# Mutating a minibinder against a DUF7079 protein

The target is a DUF7079 domain-containing protein from Flavobacteriales.

Target sequence: MKEEINIKERKPIWIVLSEFYLDTELQEHDFRYIAKIIINSPYSLEKVKEINVFEVFPVLQSNLLSVAGEWAGFNEEWLITEILSSLQNRNKLQELNIKAQFKIHKWMQKDYWEKIEQIYDQIKSGYH

Starting binder: SREERIRRVAERLARYTRLFREEVREDAAAGLGGEDEREAALREPLFLHLATAHIRELLRLASQ

Here is the predicted structure of the unmutated complex.
């Protein structure tokens, strides 16, 4: 059974994940912001990683393959439309292909996840 | 500016080069077999494509 997506809840996650795919390298303040958005969301960190792989990566990875890609930010309405279009009629073969492709590409964002996870864990353990 | 663009492209090339070298080192340390080895082999063409595209852009900018 397909997941029912609450767009209002999902949109902030899609937007912060899109920053992984900009031509501009993320900095410490970006990692803190992204970690806080994830923590304040209804999703676990594991779920957010799944959203990245299956929902954002298929739409945006091509921007990283272009030297002249987007560097300032993706248009939000365009991003939401493209993600929803990409999810339309998604089947198991497409999911397997996306997973295989992500394994080939994930090294390009590995350092970002390491920094975000560290900040996420720090906030969770000492948040008060 | 052209100088800012050159810096940005060079920094991105340097980051991808560092990340790819770390990935290759980790693959070698982990040992290889089956699907992991095949996936590792596909990362090199991806990196070479990215590096070539960035180097070509740097050369284009230098010729202006």

All structures here are computed, and effects on binding are judged from those models rather than measured.

## The D23 loop and the edge near I104

Step 1 makes R12V in the binder's helix 1. R12 forms a salt bridge with target D23 and hydrogen bonds to the backbone of L22 and D23. Carrying R12V, the binder is probably much weaker than the starting design. The model cannot place it reliably, likely because valine has neither the reach nor the polar tip to hold that loop.

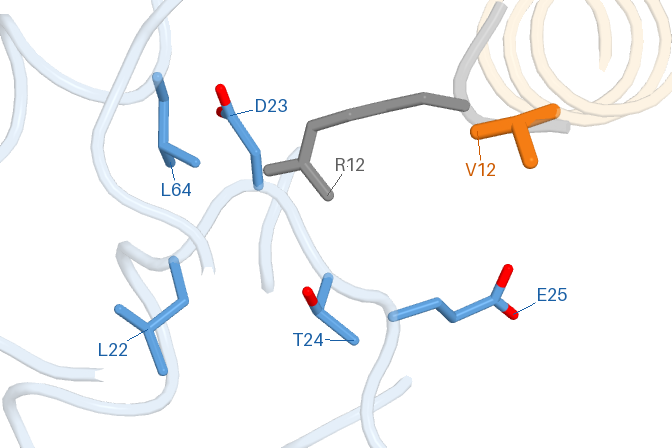
R12V overlaid on the earlier pose near target L22, D23 and E25, with the old side chain gray, the new one orange and target residues blue. These views use one predicted model apiece and draw its polar contacts as dashes; the text goes by what most predictions agree on, which may be fewer bonds.

Step 2 tries E39P in helix 2, where E39 forms a salt bridge with target K103. Our calculations indicate that this is about neutral for complex formation. Proline still touches K103, and the charge pair appears dispensable.

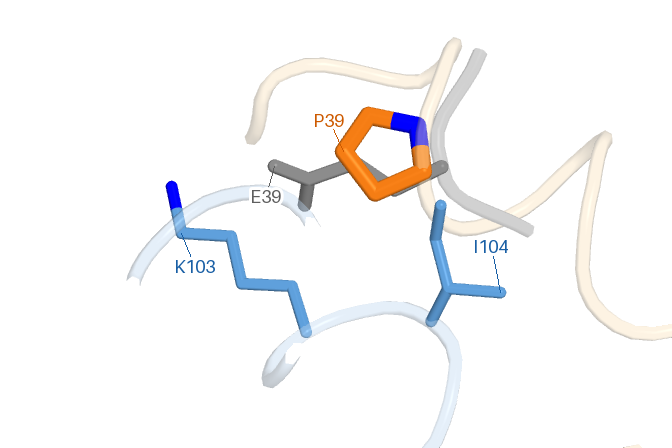
E39P beside target K103 and I104.

Step 3 is L42M, at a helix 2 leucine resting against target I104. The predicted verdict is neutral for binding. Methionine, also hydrophobic, keeps that contact. The starting design remains the running best.

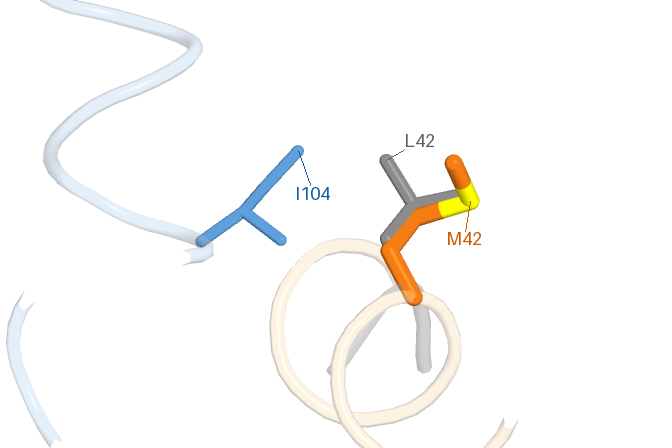
L42M beside target I104.

## Around W107 and M108

Step 4 makes F20L in helix 1, where F20 lies against target W107. With this mutation, the binder is probably weaker than the running best. Leucine only grazes W107, suggesting that a flat ring covers the tryptophan better. Binder R18 gains a salt bridge to target E25, but helix 2 loses contacts with K103 and I104.

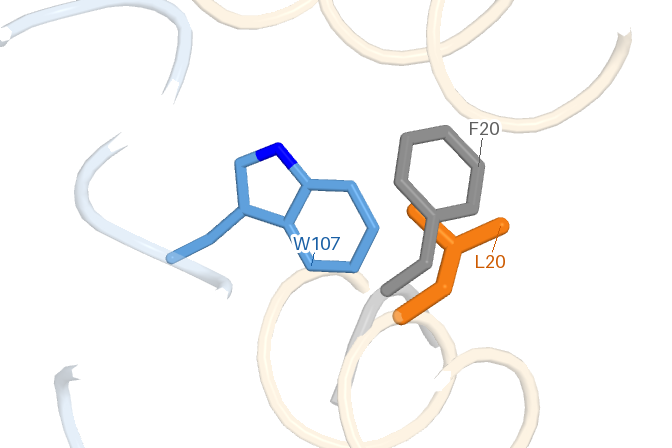
F20L beside target W107.

Step 5 combines Y16F and E37A. Y16, in helix 1, touches target M108, while E37, in helix 2, has no lasting target contact. Our calculations indicate that the pair favors complex formation, so it becomes the running best. F16 touches both W107 and M108. Binder R12 gains a hydrogen bond to the target's L64 backbone and binder R18 pairs with D111, although binder E23 loses its salt bridge to K110. Removing a hydroxyl may suit this greasy patch, but neither mutation is tested alone.

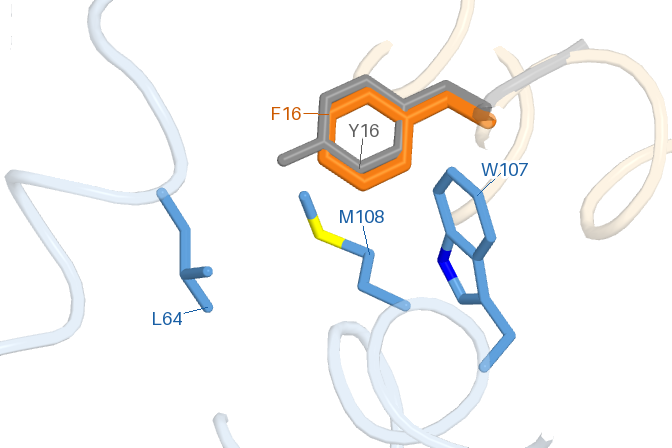
Y16F among target L64, W107 and M108.

Step 6 pairs R15Q with E57P. R15, in helix 1, touches target E25 and Y112, hydrogen bonds to the M108 backbone and forms a salt bridge with D111. E57, in helix 2, touches target V67. The predicted verdict is strongly destabilizing for binding. No reliable complex emerges. Glutamine gives up the charge and proline may disrupt the helix, so either could be responsible.

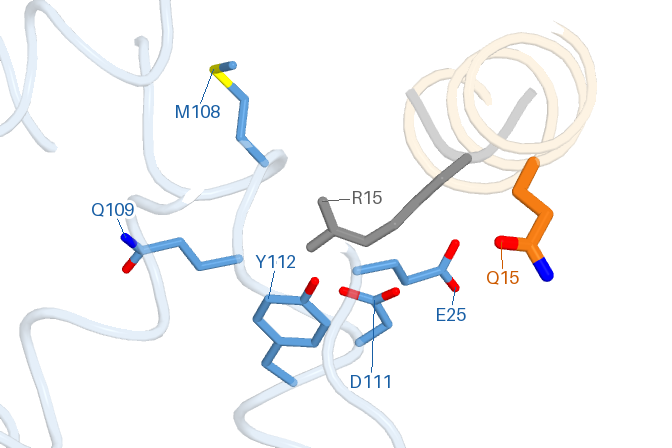
R15Q overlaid on the earlier pose near target E25, M108, D111 and Y112.

Step 7 makes L50V in helix 2, where L50 meets target L65, W107 and M108. Carrying L50V, the binder is probably stronger than the running best, and the mutation stays. Valine keeps L65 and M108 but leaves W107, and binder E23 regains its salt bridge to K110. Perhaps the shorter side chain lets the surfaces settle together more comfortably.

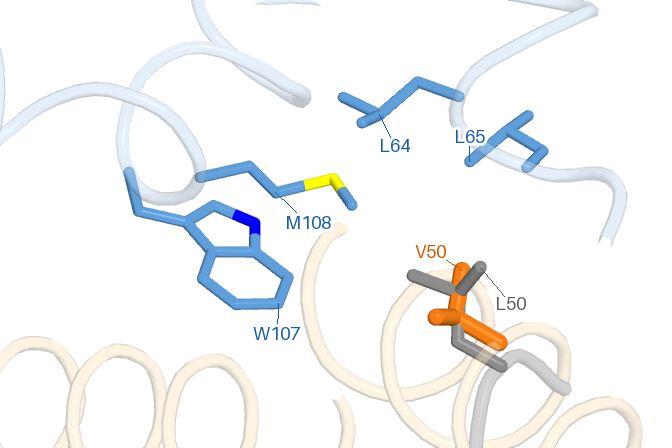
L50V among target L64, L65, W107 and M108.

Step 8 combines E23R and E57A. Binder E23, in helix 1, touches target W107 and pairs with K110, while E57 touches V67. Our calculations indicate that these mutations disfavor complex formation. Both new residues keep the nonpolar contacts, but the salt bridge goes, as does binder R5's hydrogen bond to the V67 backbone. Arginine near a lysine is a plausible cost, though E57A may contribute.

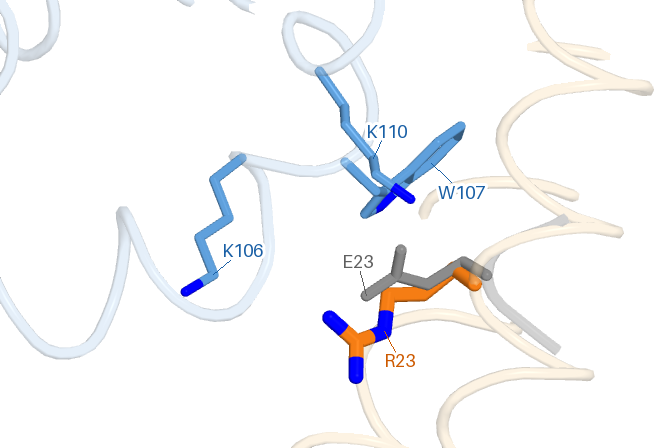
E23R near target K106, W107 and K110.

Step 9 pairs F20H and L42A, at residues touching target W107 and I104 respectively. The predicted verdict is roughly neutral, and the running best is unchanged. Both contacts survive. Histidine may supply the flat face that leucine lacks, and position 42 seems to need little bulk.

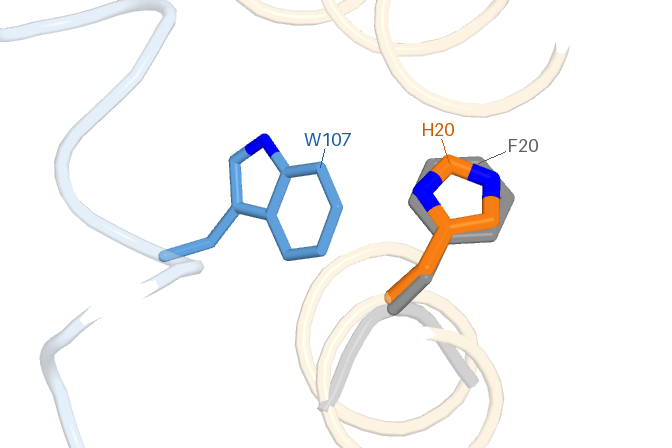
F20H beside target W107.

Step 10 makes L19M and F20Y in helix 1. L19 sits against target W107, M108 and D111, with F20 alongside on W107. With both mutations, the binder is probably weaker than the running best. Y20 retains W107, while M19 trades M108 for K110. Less hydrophobic cover on M108 could explain the loss, but so could the added hydroxyl.

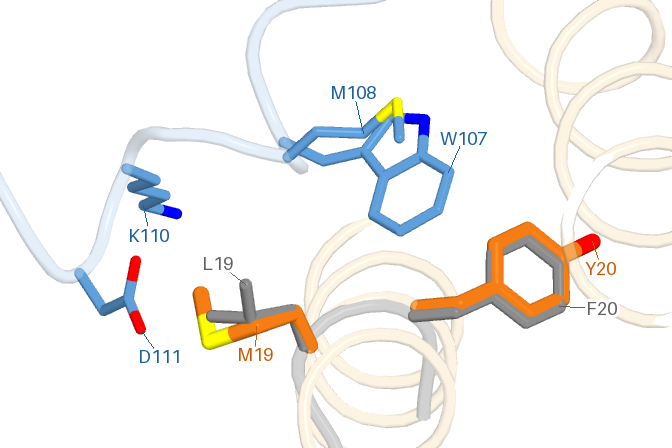
L19M and F20Y near target W107, M108, K110 and D111.

Step 11 combines L19R, at that same leucine, with A53S in helix 2, where alanine only brushes target L65 and V67. Our calculations indicate that the pair strongly disfavors complex formation. S53 remains marginal, while R19 forms a salt bridge with target D111 and hydrogen bonds to Y112 and the M108 backbone. Binder R15 and R5 lose their backbone bonds to M108 and V67, though other polar contacts appear. R19 may compete with R15 while burying charge in a hydrophobic patch, so extra polar contacts need not help.

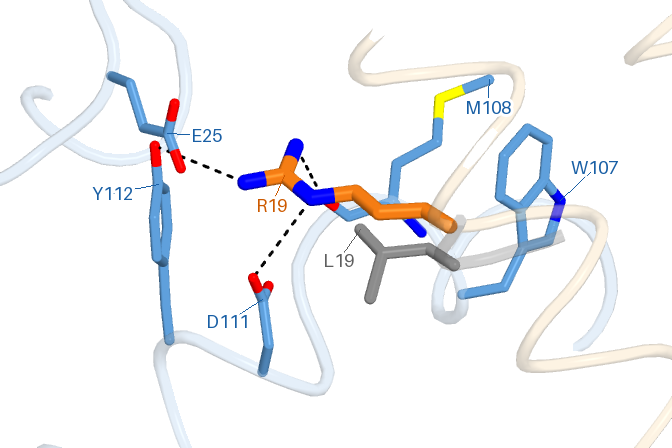
L19R among target W107, M108, D111 and Y112.

Step 12 makes L46N and F47P in helix 2. L46 nestles among target L65, I104, H105 and W107, and F47 touches W107. The predicted verdict is strongly destabilizing for binding. The model finds no dependable arrangement, plausibly because two hydrophobic contacts are sacrificed and a proline enters mid-helix.

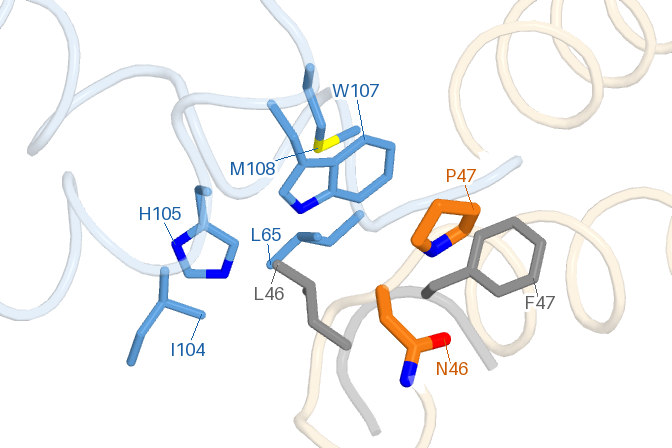
L46N and F47P near target L65, I104, H105 and W107.

Step 13 pairs R15L with F47R, replacing the arginine that bonds to target D111 and M108 and the ring against W107. Carrying these, the binder is probably far weaker than the running best. Again the docking is uncertain. Each position gets the reverse of the chemistry it seems to need, though their effects cannot be separated.

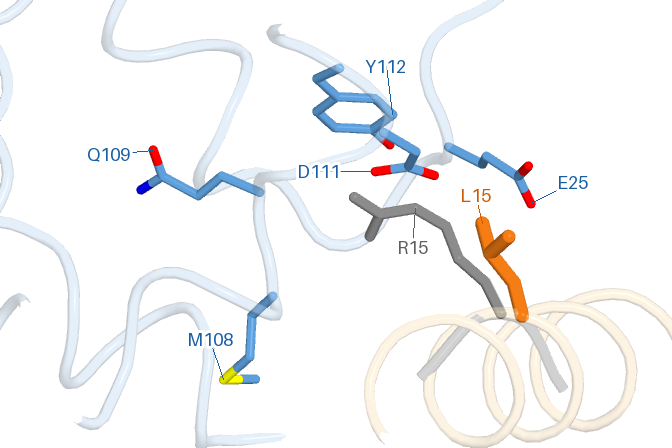
R15L overlaid on the earlier pose near target E25, M108, D111 and Y112.

## The acidic loop and the K103 side

Step 14 combines E11A and E39V. E11, in helix 1, sits near the like-charged target E25, and E39 pairs with K103. Our calculations indicate that these mutations favor complex formation, and both join the running best. A11 only skims E25, while V39 touches K103 and I104. Relieved repulsion, added hydrophobic contact or both could account for the gain.

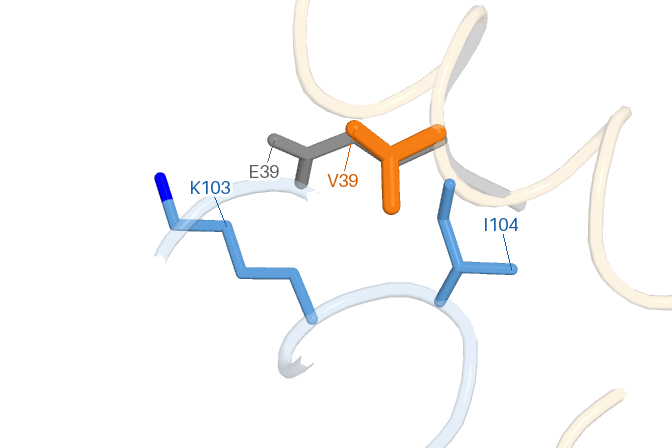
E39V beside target K103 and I104.

Step 15 tries R12D. R12 now pairs with target D23 and hydrogen bonds to the backbone of D23 and L64. The predicted verdict is destabilizing for binding. D12 loses these bonds and puts a negative charge near target E25, and binder V50 slips off L65. Since valine fares badly here too, the common cause is probably the missing arginine.

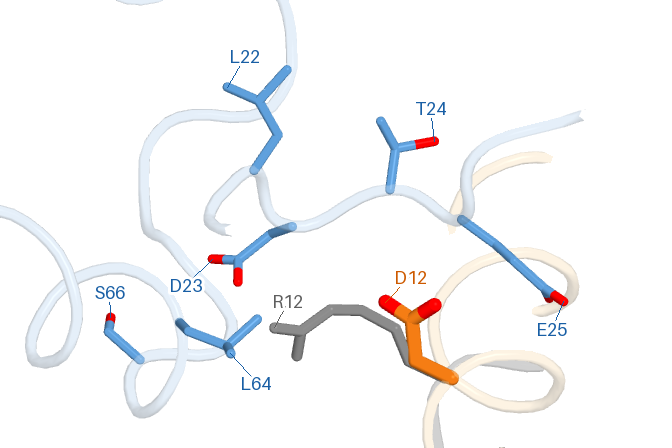
R12D near target D23, E25 and L64.

Step 16 makes R43I and E57L in helix 2. R43 hydrogen bonds to the target's K103 backbone and lies along I104 and W107, while E57 touches V67. With this pair, the binder is probably much weaker than the running best. The new residues keep their nonpolar contacts, but the hydrogen bond disappears, binder L46 loses L65, and V50 loses L65 and M108. Helix 2 seems to sit differently, through either mutation or both.

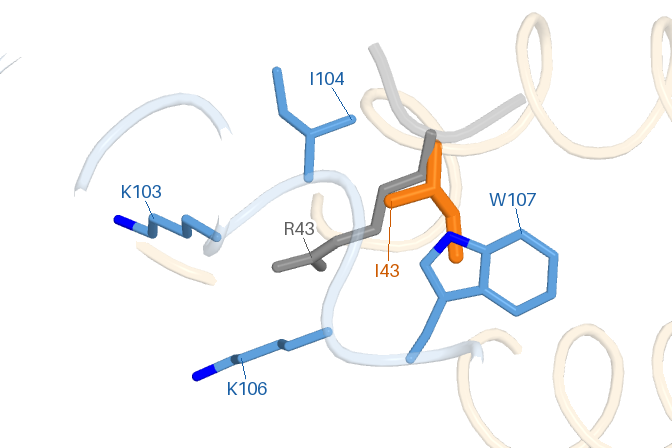
R43I near target K103, I104 and W107.

## Away from the contact surface

Step 17 pairs R21N in helix 1 with L59E in helix 2, neither position holding a steady target contact. Our calculations indicate that the pair is about neutral for complex formation, and it is not kept. The replacements also stay clear of the target, which likely explains the indifference.

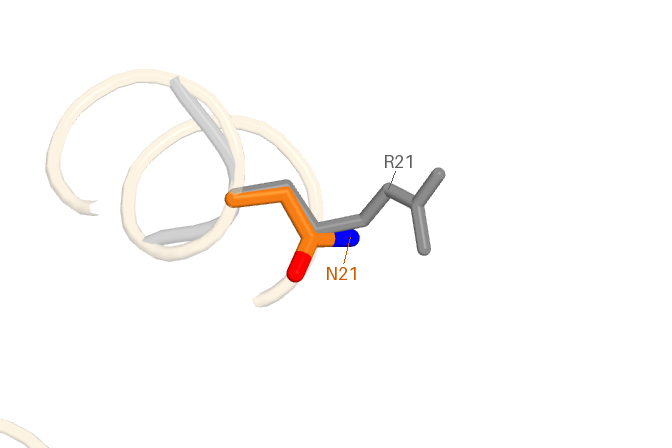
R21N, with no target residue close enough to draw.

Step 18 makes A10S, at a helix 1 position with no lasting target contact. The predicted verdict is essentially neutral, so alanine stays. Serine likewise makes no regular contact.

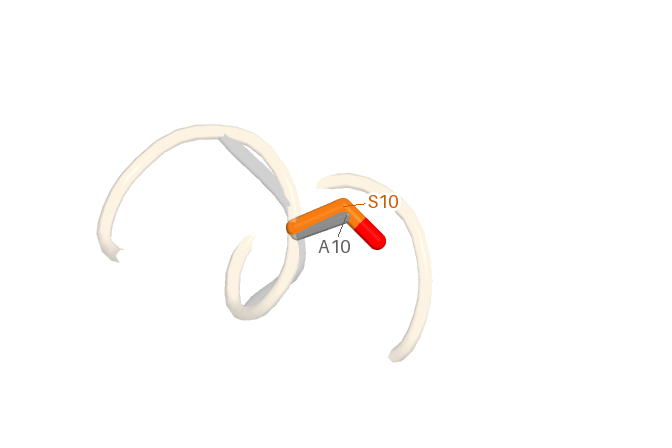
A10S, with no target residue close enough to draw.

## The interface as a whole

The overall best is the step 14 design, carrying E11A, Y16F, E37A, E39V and L50V. Its complex is confidently modelled, and it is predicted to bind far better than the start.

Final binder: SREERIRRVAARLARFTRLFREEVREDAAAGLGGEDARVAALREPLFLHVATAHIRELLRLASQ

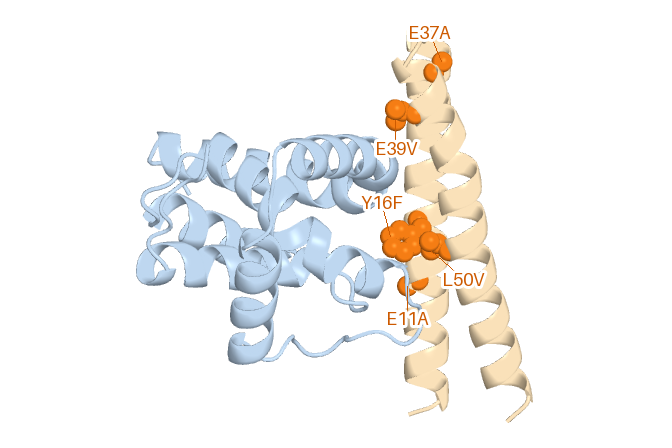
The whole final complex, with the target pale blue, the binder pale orange and side chains that differ from the start as orange spheres.

The predictions favor a hydrophobic center over target L64, L65, I104, W107 and M108. The binder supplies it with F16, L19, L46, F47, a flat ring at 20 and valine rather than leucine at 50. Positions 39 and 42 are more forgiving.

Around that center, the models favor arginine at binder position 12 for target D23, arginine at 15 for D111, and R43 reaching the K103 backbone. Acidic E23 and E26 face target K110, while binder R5, V9, H54 and E57 gather around V67. Of these, only R12 is tested alone, so the other preferences are less certain.

The calculations argue against acids facing target E25, a positive charge facing K110, charged or small polar replacements at binder positions 19, 46 and 47, and proline at 47 or 57, although most of that evidence comes from paired mutations.